An isoleucine flanked by two glycines sits in a loop of the nitrogen regulatory protein PtsN from Alphaproteobacteria. That loop and a nearby helix bearing several positive charges make up most of the site for the nanobody followed here, which reaches it through CDR3. Every structure and outcome is computed, so each verdict is a model's forecast of binding and not a measurement.

The target: MNLSSAIAPEDVILDLSISTKAVLIKKLAAHAAARTGLTEEAIHTALLGRERLGSTGIGHGVAMPHAPVPGLRTSFAALMVLKKPIDFEAVDDLPVDVVFLLLSAPEGSNEYLKILAAVARKMRDERVMKVLRGAKSEHAAYSILVEQPV

The starting nanobody: DVQLVESGGGLVNPGGSLRLSCAASGRTFSDLSFGWFRQAPGKEREFVVAITRNGRTKDAVSLEGRFTISRDNAKNTVYLQINSLRPEDTAVYYCASAEYSYIYFLGHEEFFDYWGQGTLVTVSS

Predicted starting complex, target first:
């Protein structure tokens, strides 16, 4: 999977100050709304709907909020690295500092599952996580995220 | 690398029961989650059941609870118990493993890294 087709460099945000899970989800919706042209309310409602089924905090400091959004034609992704980890009700009860957002078309292929799986594999790699957490530029974070394994 | 070897398939009568085994090696068994998938002739492979490293399970709703996954960490083995066998259960059954503990991913084959070669179950009358 080539992640460079799934996420744009301008959708990588480092050193973000976020106080709570609720504030983070609103920030994700606002960013995605600005980039996709969909309303913040529609995206926020979709993300909250998915989160009610069970936290998207998948463990080891990572959350992967994802939802289908009415009106979205192609997938939208963003990476946010937080200055300070926050409680995200993650499945391992650890706070989250790395967040990968994925929004998908309401009906379509399982392409979004392939994106989620590829990113989840990246986030298991301790070297990748160290670079993401220590990155001093969005370009460095983007590059390690989209780098294909040999 | 994880290696998975399924066994226990064969010819069974409708209404019967069968237990499949999946022996795992190559990595620490207790760090892995597992799933069972199946592929009937002419159909796409479909999810059956999964179990996380911590023992939480998920099954395909369409299978009406007739399929139960379990694990024995001492024997490095995962089991699939199939009850009330029907002709439509005829398929090759695959064991798969993943390094995720996130149960909501384990219903999708995209999240499984290693796969066995499968074992055939035939239900006939």

Numbering runs sequentially along each chain, without an antibody scheme. Each variant is built on, and compared with, the best design so far, called the working design.

What happens when the nanobody's Gly107 becomes leucine? The glycine replaced in G107L lies in CDR3 and has no lasting contact with the target. The substitution is predicted to improve binding and joins the working design. Leucine makes no lasting contact either, but the nanobody's Phe105 and Phe111 now reach the target's Ala120, while its Glu99 loses a salt bridge to Arg124. The effect is probably indirect, perhaps because a less flexible residue helps shape the loop.

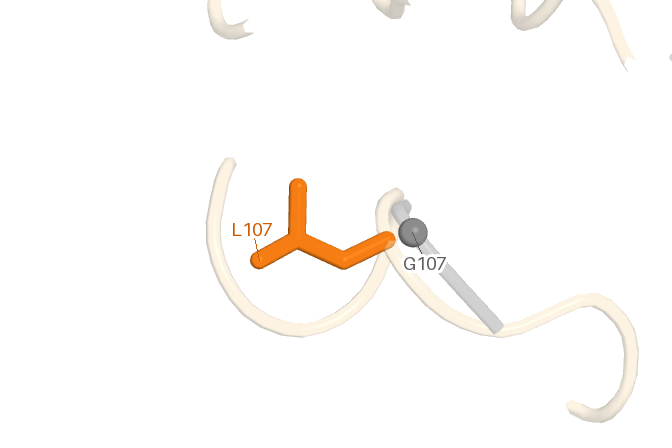
G107L, with no target residue near enough to draw; close-ups show the old side chain in gray, the new in orange and target residues in blue. Here and below, any dashes link polar atoms that lie close in one sampled model; the discussion ignores those that don't recur across predictions.

How does a charge reversal, E110R, fare? The nanobody's Glu110 hydrogen-bonds to the target's Asn110, rests against Leu113 and uses its backbone to bond with Arg121. This variant is a far poorer predicted binder and is dropped. Arginine keeps the Leu113 and Arg121 contacts, but loses the Asn110 bond and lies against the target's Lys114. Repulsion between those positive charges is a likely cause.

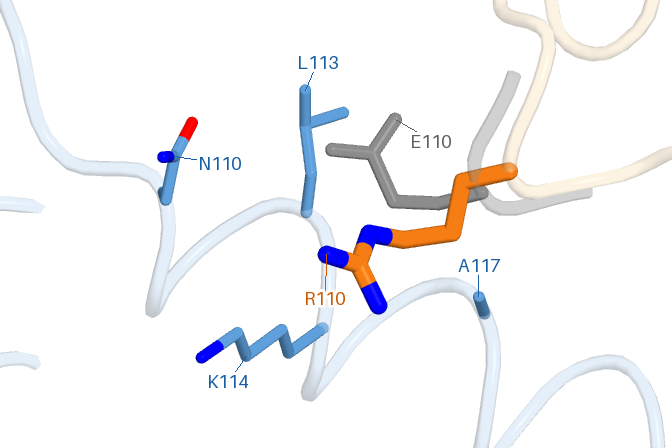
E110R beside the target's Asn110, Leu113, Lys114 and Ala117.

What do Y100G and D113S do together? The nanobody's Tyr100 lies against the target's Ala120 and Arg124 and hydrogen-bonds to the latter, while its Asp113 forms salt bridges with Arg121 and Arg124. The pair is predicted to be severely damaging and is not kept. Glycine only grazes Arg124, serine only brushes Arg121, and both phenylalanines lose touch with Ala120. Lost packing and lost charge pairing could each contribute, and this variant cannot separate them.

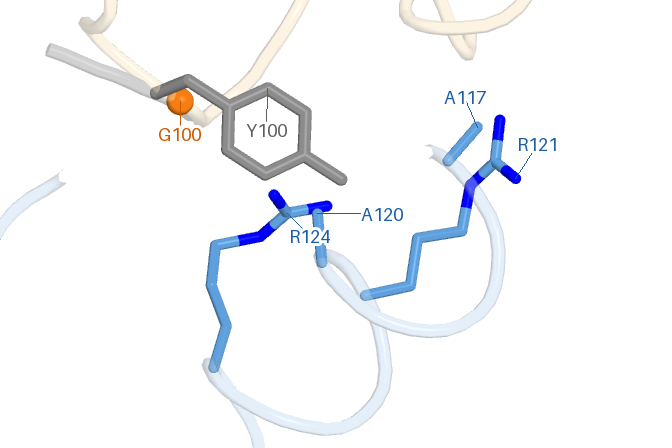
Y100G with the target's Ala117, Ala120, Arg121 and Arg124.

What follows from Y102F, which removes a single hydroxyl? The nanobody's Tyr102 nestles among the target's Ser55, Thr56, Ile58 and Val91, and hydrogen-bonds to Arg50 and the backbone of Ser55. The substitution is predicted to impair binding sharply, so tyrosine stays. Phenylalanine preserves the packing but makes neither hydrogen bond. That points to the hydroxyl as a key part of the interface, one that the ring alone cannot make up for.

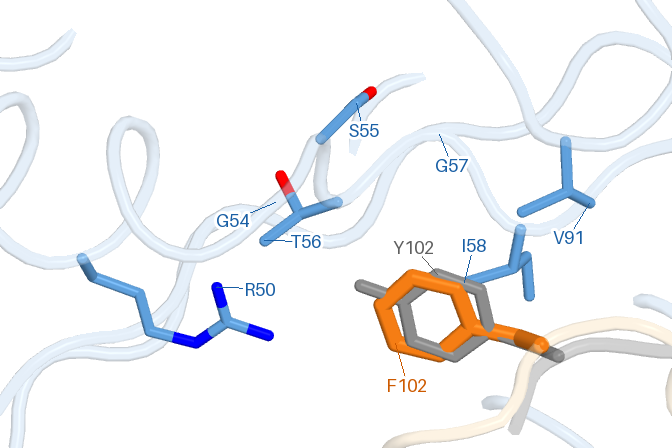
Y102F among the target's Arg50, Ser55, Thr56, Ile58 and Val91.

How does the site respond to two new charges, Y100D and Y104R? The nanobody's Tyr100 leans on the target's Ala120 and Arg124, and Tyr104 covers Gly54 while hydrogen-bonding to the backbone of Leu53. The variant is inferior by the score and is set aside. Aspartate hardly meets Arg124 despite its opposite charge, although the nanobody's Glu99 regains its salt bridge there. The new arginine keeps the Leu53 bond but comes close to the target's Arg50, and the contacts of Tyr102 with Thr56 and Phe105 with Ala120 lapse. Repulsion, thinner packing or both may be responsible.

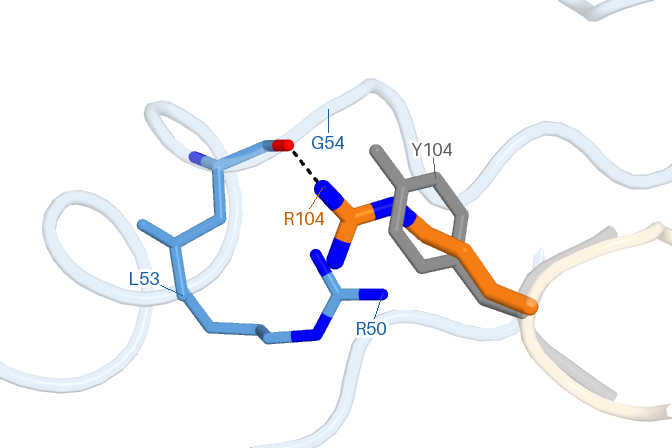
Y104R near the target's Arg50, Leu53 and Gly54.

What about Y102H with Y104K? Both nanobody tyrosines hydrogen-bond to the target's backbone, Tyr102 at Ser55 and Tyr104 at Leu53, and Tyr102 also bonds to Arg50. The combination is predicted to diminish binding greatly and is discarded. The model finds no reliable placement for it, so there are no new contacts to read. Histidine may be too short to stand in for the tyrosine hydroxyl, and lysine may be unwelcome near Arg50.

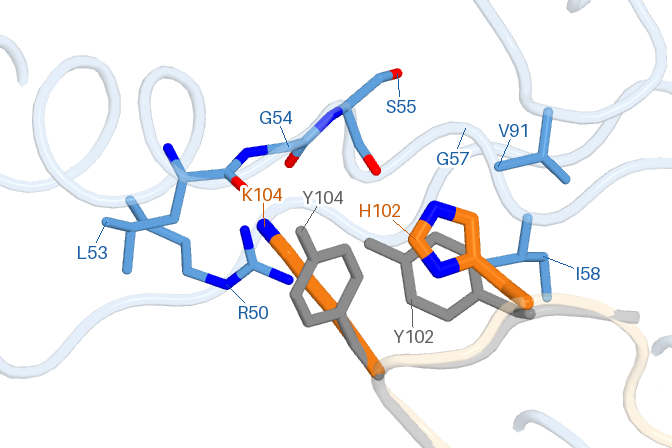
Y102H and Y104K laid onto the earlier design's pose, with the target's Arg50, Leu53, Ser55 and Ile58.

And if the same positions turn aliphatic, with Y102V and Y104L? The tyrosines being replaced combine their hydrogen bonds with packing along the target's loop, from Gly54 to Ile58. The result is far inferior by the score, and the working design stands. Valine still touches Ile58 and Val91, and leucine meets Leu53, but the hydrogen bonds are gone. The nanobody's Phe105 also leaves Met64, and both phenylalanines leave Ala120, although Glu99 pairs with Arg124 again. Nonpolar contact alone seems a poor match for this loop's exposed polar groups.

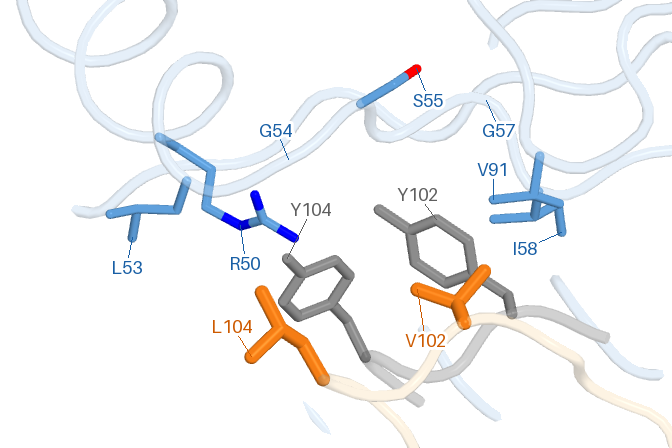
Y102V and Y104L with the target's Arg50, Leu53, Ser55, Ile58 and Val91.

What do H108T and F111Y do on the side facing the helix? The nanobody's His108 rests on the target's Leu113, and Phe111 lies over Leu116, Ala117 and Ala120. Together they make a much poorer predicted binder, which is not pursued. No trustworthy pose emerges. Threonine might fall short of Leu113, or the added hydroxyl might sit badly on a nonpolar patch, but neither substitution is tested alone.

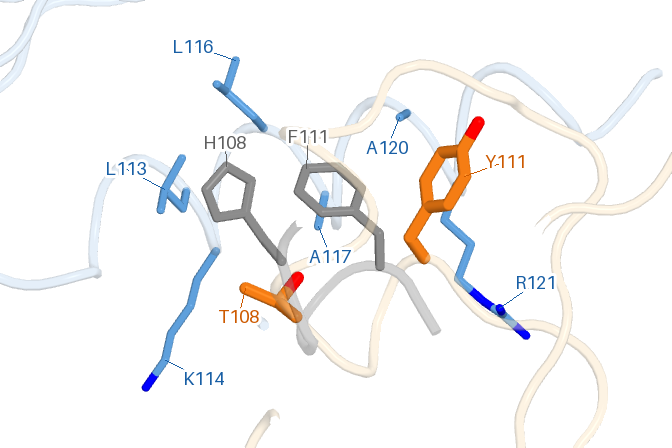
H108T and F111Y along the target's Leu113, Leu116, Ala117 and Ala120.

How does F105I, an exchange of one hydrophobic side chain for another, turn out? The nanobody's Phe105 spans the target's Ile58, Met64 and Ala120, linking loop and helix. Isoleucine is predicted to be highly damaging, and phenylalanine remains. The model cannot place this variant with confidence. A shorter, branched side chain plausibly fails to fill the space that a flat ring occupies.

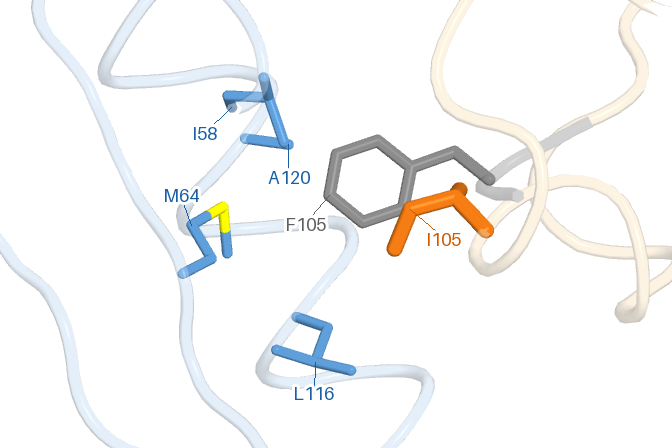
F105I with the target's Ile58, Met64, Leu116 and Ala120.

What does a long, charged side chain do in Y102K? It replaces the nanobody tyrosine that bonds to the target's Arg50 and Ser55 and sits against Ile58 and Val91. Predicted binding falls steeply, and the substitution is rejected. With no dependable pose, the reason is an inference: lysine lacks both the ring and the hydroxyl, and could bring positive charge toward Arg50.

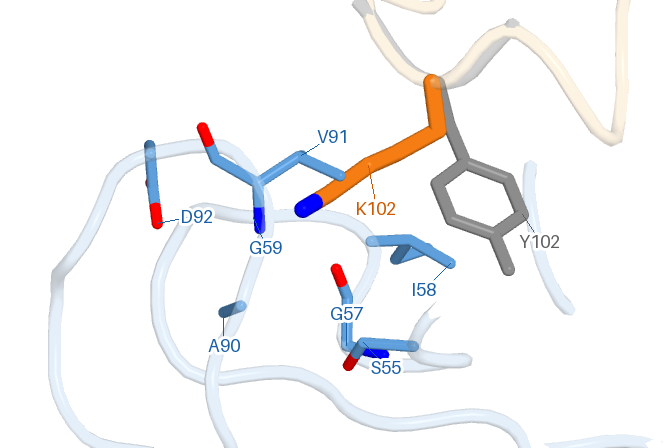
Y102K laid onto the earlier design's pose, near the target's Ser55, Ile58, Val91 and Asp92.

What happens when Y102V and F105I are combined? The nanobody's two rings share the target's Ile58, with Tyr102 extending to Arg50 and Ser55, and Phe105 to Met64 and Ala120. This variant is predicted to impair binding heavily and goes no further. Its placement is again uncertain. The result agrees with the earlier changes at both positions and gives no sign that one smaller side chain compensates for the other.

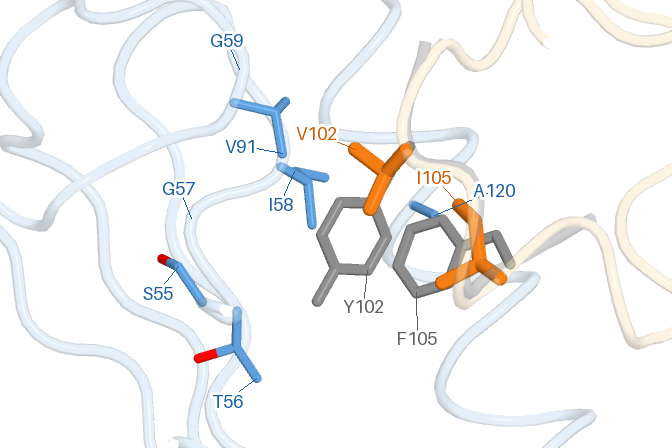
Y102V and F105I laid onto the earlier design's pose, around the target's Ser55, Ile58, Val91 and Ala120.

How about Y104A with F111L? The nanobody's Tyr104 meets the target's Leu53 and Gly54, while Phe111 covers Leu116, Ala117 and Ala120 on the helix. The pair scores far below the working design and is left behind. The model settles on no convincing pose. Shrinking both rings probably removes support from two parts of the site, though the share due to each is unknown.

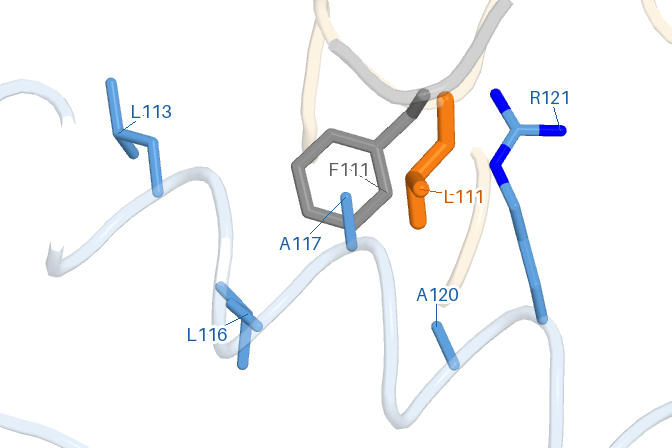
F111L facing the target's Leu113, Leu116, Ala117, Ala120 and Arg121.

What do R53S and S101F bring? Neither the nanobody's Arg53, in CDR2, nor its Ser101, in CDR3, holds a steady contact with the target. The pair is predicted to boost binding, and both enter the working design. Ser53 stays clear of the interface, whereas Phe101 settles against the target's Gly59, His60, Val91 and Asp92. This added surface is the likeliest explanation, but removing a positive charge from the nanobody may also help, and the two are not tested apart.

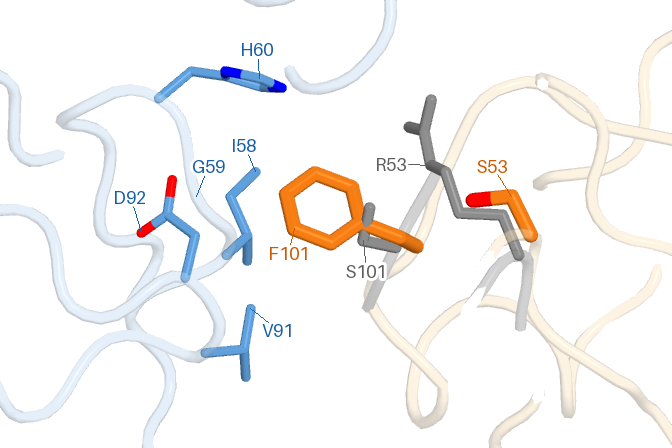
S101F, made together with R53S, beside the target's Gly59, His60, Val91 and Asp92.

What does leucine do at position 100? Before Y100L, the nanobody's tyrosine lies against the target's Ala120 and Arg124 and now hydrogen-bonds to the backbone of Arg121. The substitution is predicted to be advantageous and is carried forward. Leucine keeps only the packing against Arg124. The nanobody's Phe105 trades Ala120 for the target's His66, and Glu99 drifts off Arg124. The contacts do not clearly explain the gain, though leucine may offer enough bulk, unlike glycine or aspartate, while letting the loop resettle.

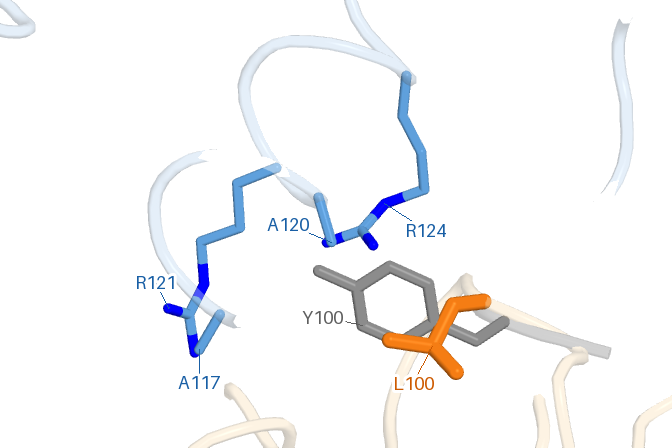
Y100L with the target's Ala117, Ala120, Arg121 and Arg124.

What follows from adding a hydroxyl with F105Y? The nanobody's Phe105 now sits against the target's Ile58, Met64 and His66. Tyrosine is predicted to diminish binding markedly and is not adopted. It keeps Ile58 but loses Met64 and His66, with no hydrogen bond in return. Taken with the isoleucine result, this suggests a pocket sensitive to both shape and polarity.

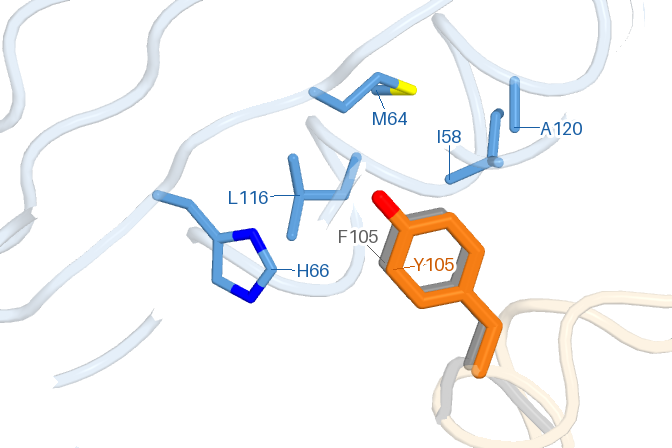
F105Y among the target's Ile58, Met64, His66, Leu116 and Ala120.

The best design overall carries R53S, Y100L, S101F and G107L. It is a far better predicted binder than the starting nanobody, and its interface is modelled with confidence.

Its sequence: DVQLVESGGGLVNPGGSLRLSCAASGRTFSDLSFGWFRQAPGKEREFVVAITSNGRTKDAVSLEGRFTISRDNAKNTVYLQINSLRPEDTAVYYCASAELFYIYFLLHEEFFDYWGQGTLVTVSS

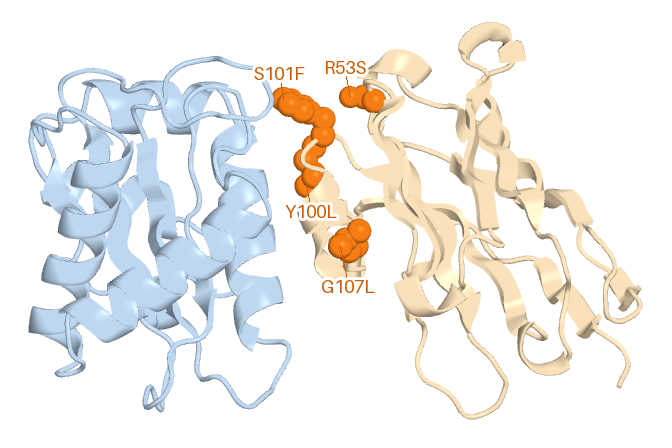
The final complex, with the target in pale blue, the nanobody in pale orange and the side chains that differ from the start as orange spheres.

The predictions favor a CDR3 that grips both the target's loop and its helix. The clearest preferences are tyrosine at nanobody position 102, whose hydroxyl bonds to Arg50 and the Ser55 backbone, and phenylalanine at 105, fitted against Ile58, Met64 and His66. Phenylalanine at 101 extends the interface toward His60 and Val91. Leucine is favored over tyrosine at 100, beside Arg124, and over glycine at 107, away from direct contact. The nanobody's Tyr104, His108, Phe111 and Asp113 are worth retaining, though each was changed only alongside another residue.

Along the helix, the modelled designs favor nonpolar cover for the target's Leu113, Leu116 and Ala117, and acidic nanobody residues at 110 and 113, the latter paired with Arg121 and Arg124. They argue against positive charge near the target's Lys114 or Arg50, against aliphatic replacements for the rings at 102 and 105, and against either removing the hydroxyl at 102 or adding one at 105.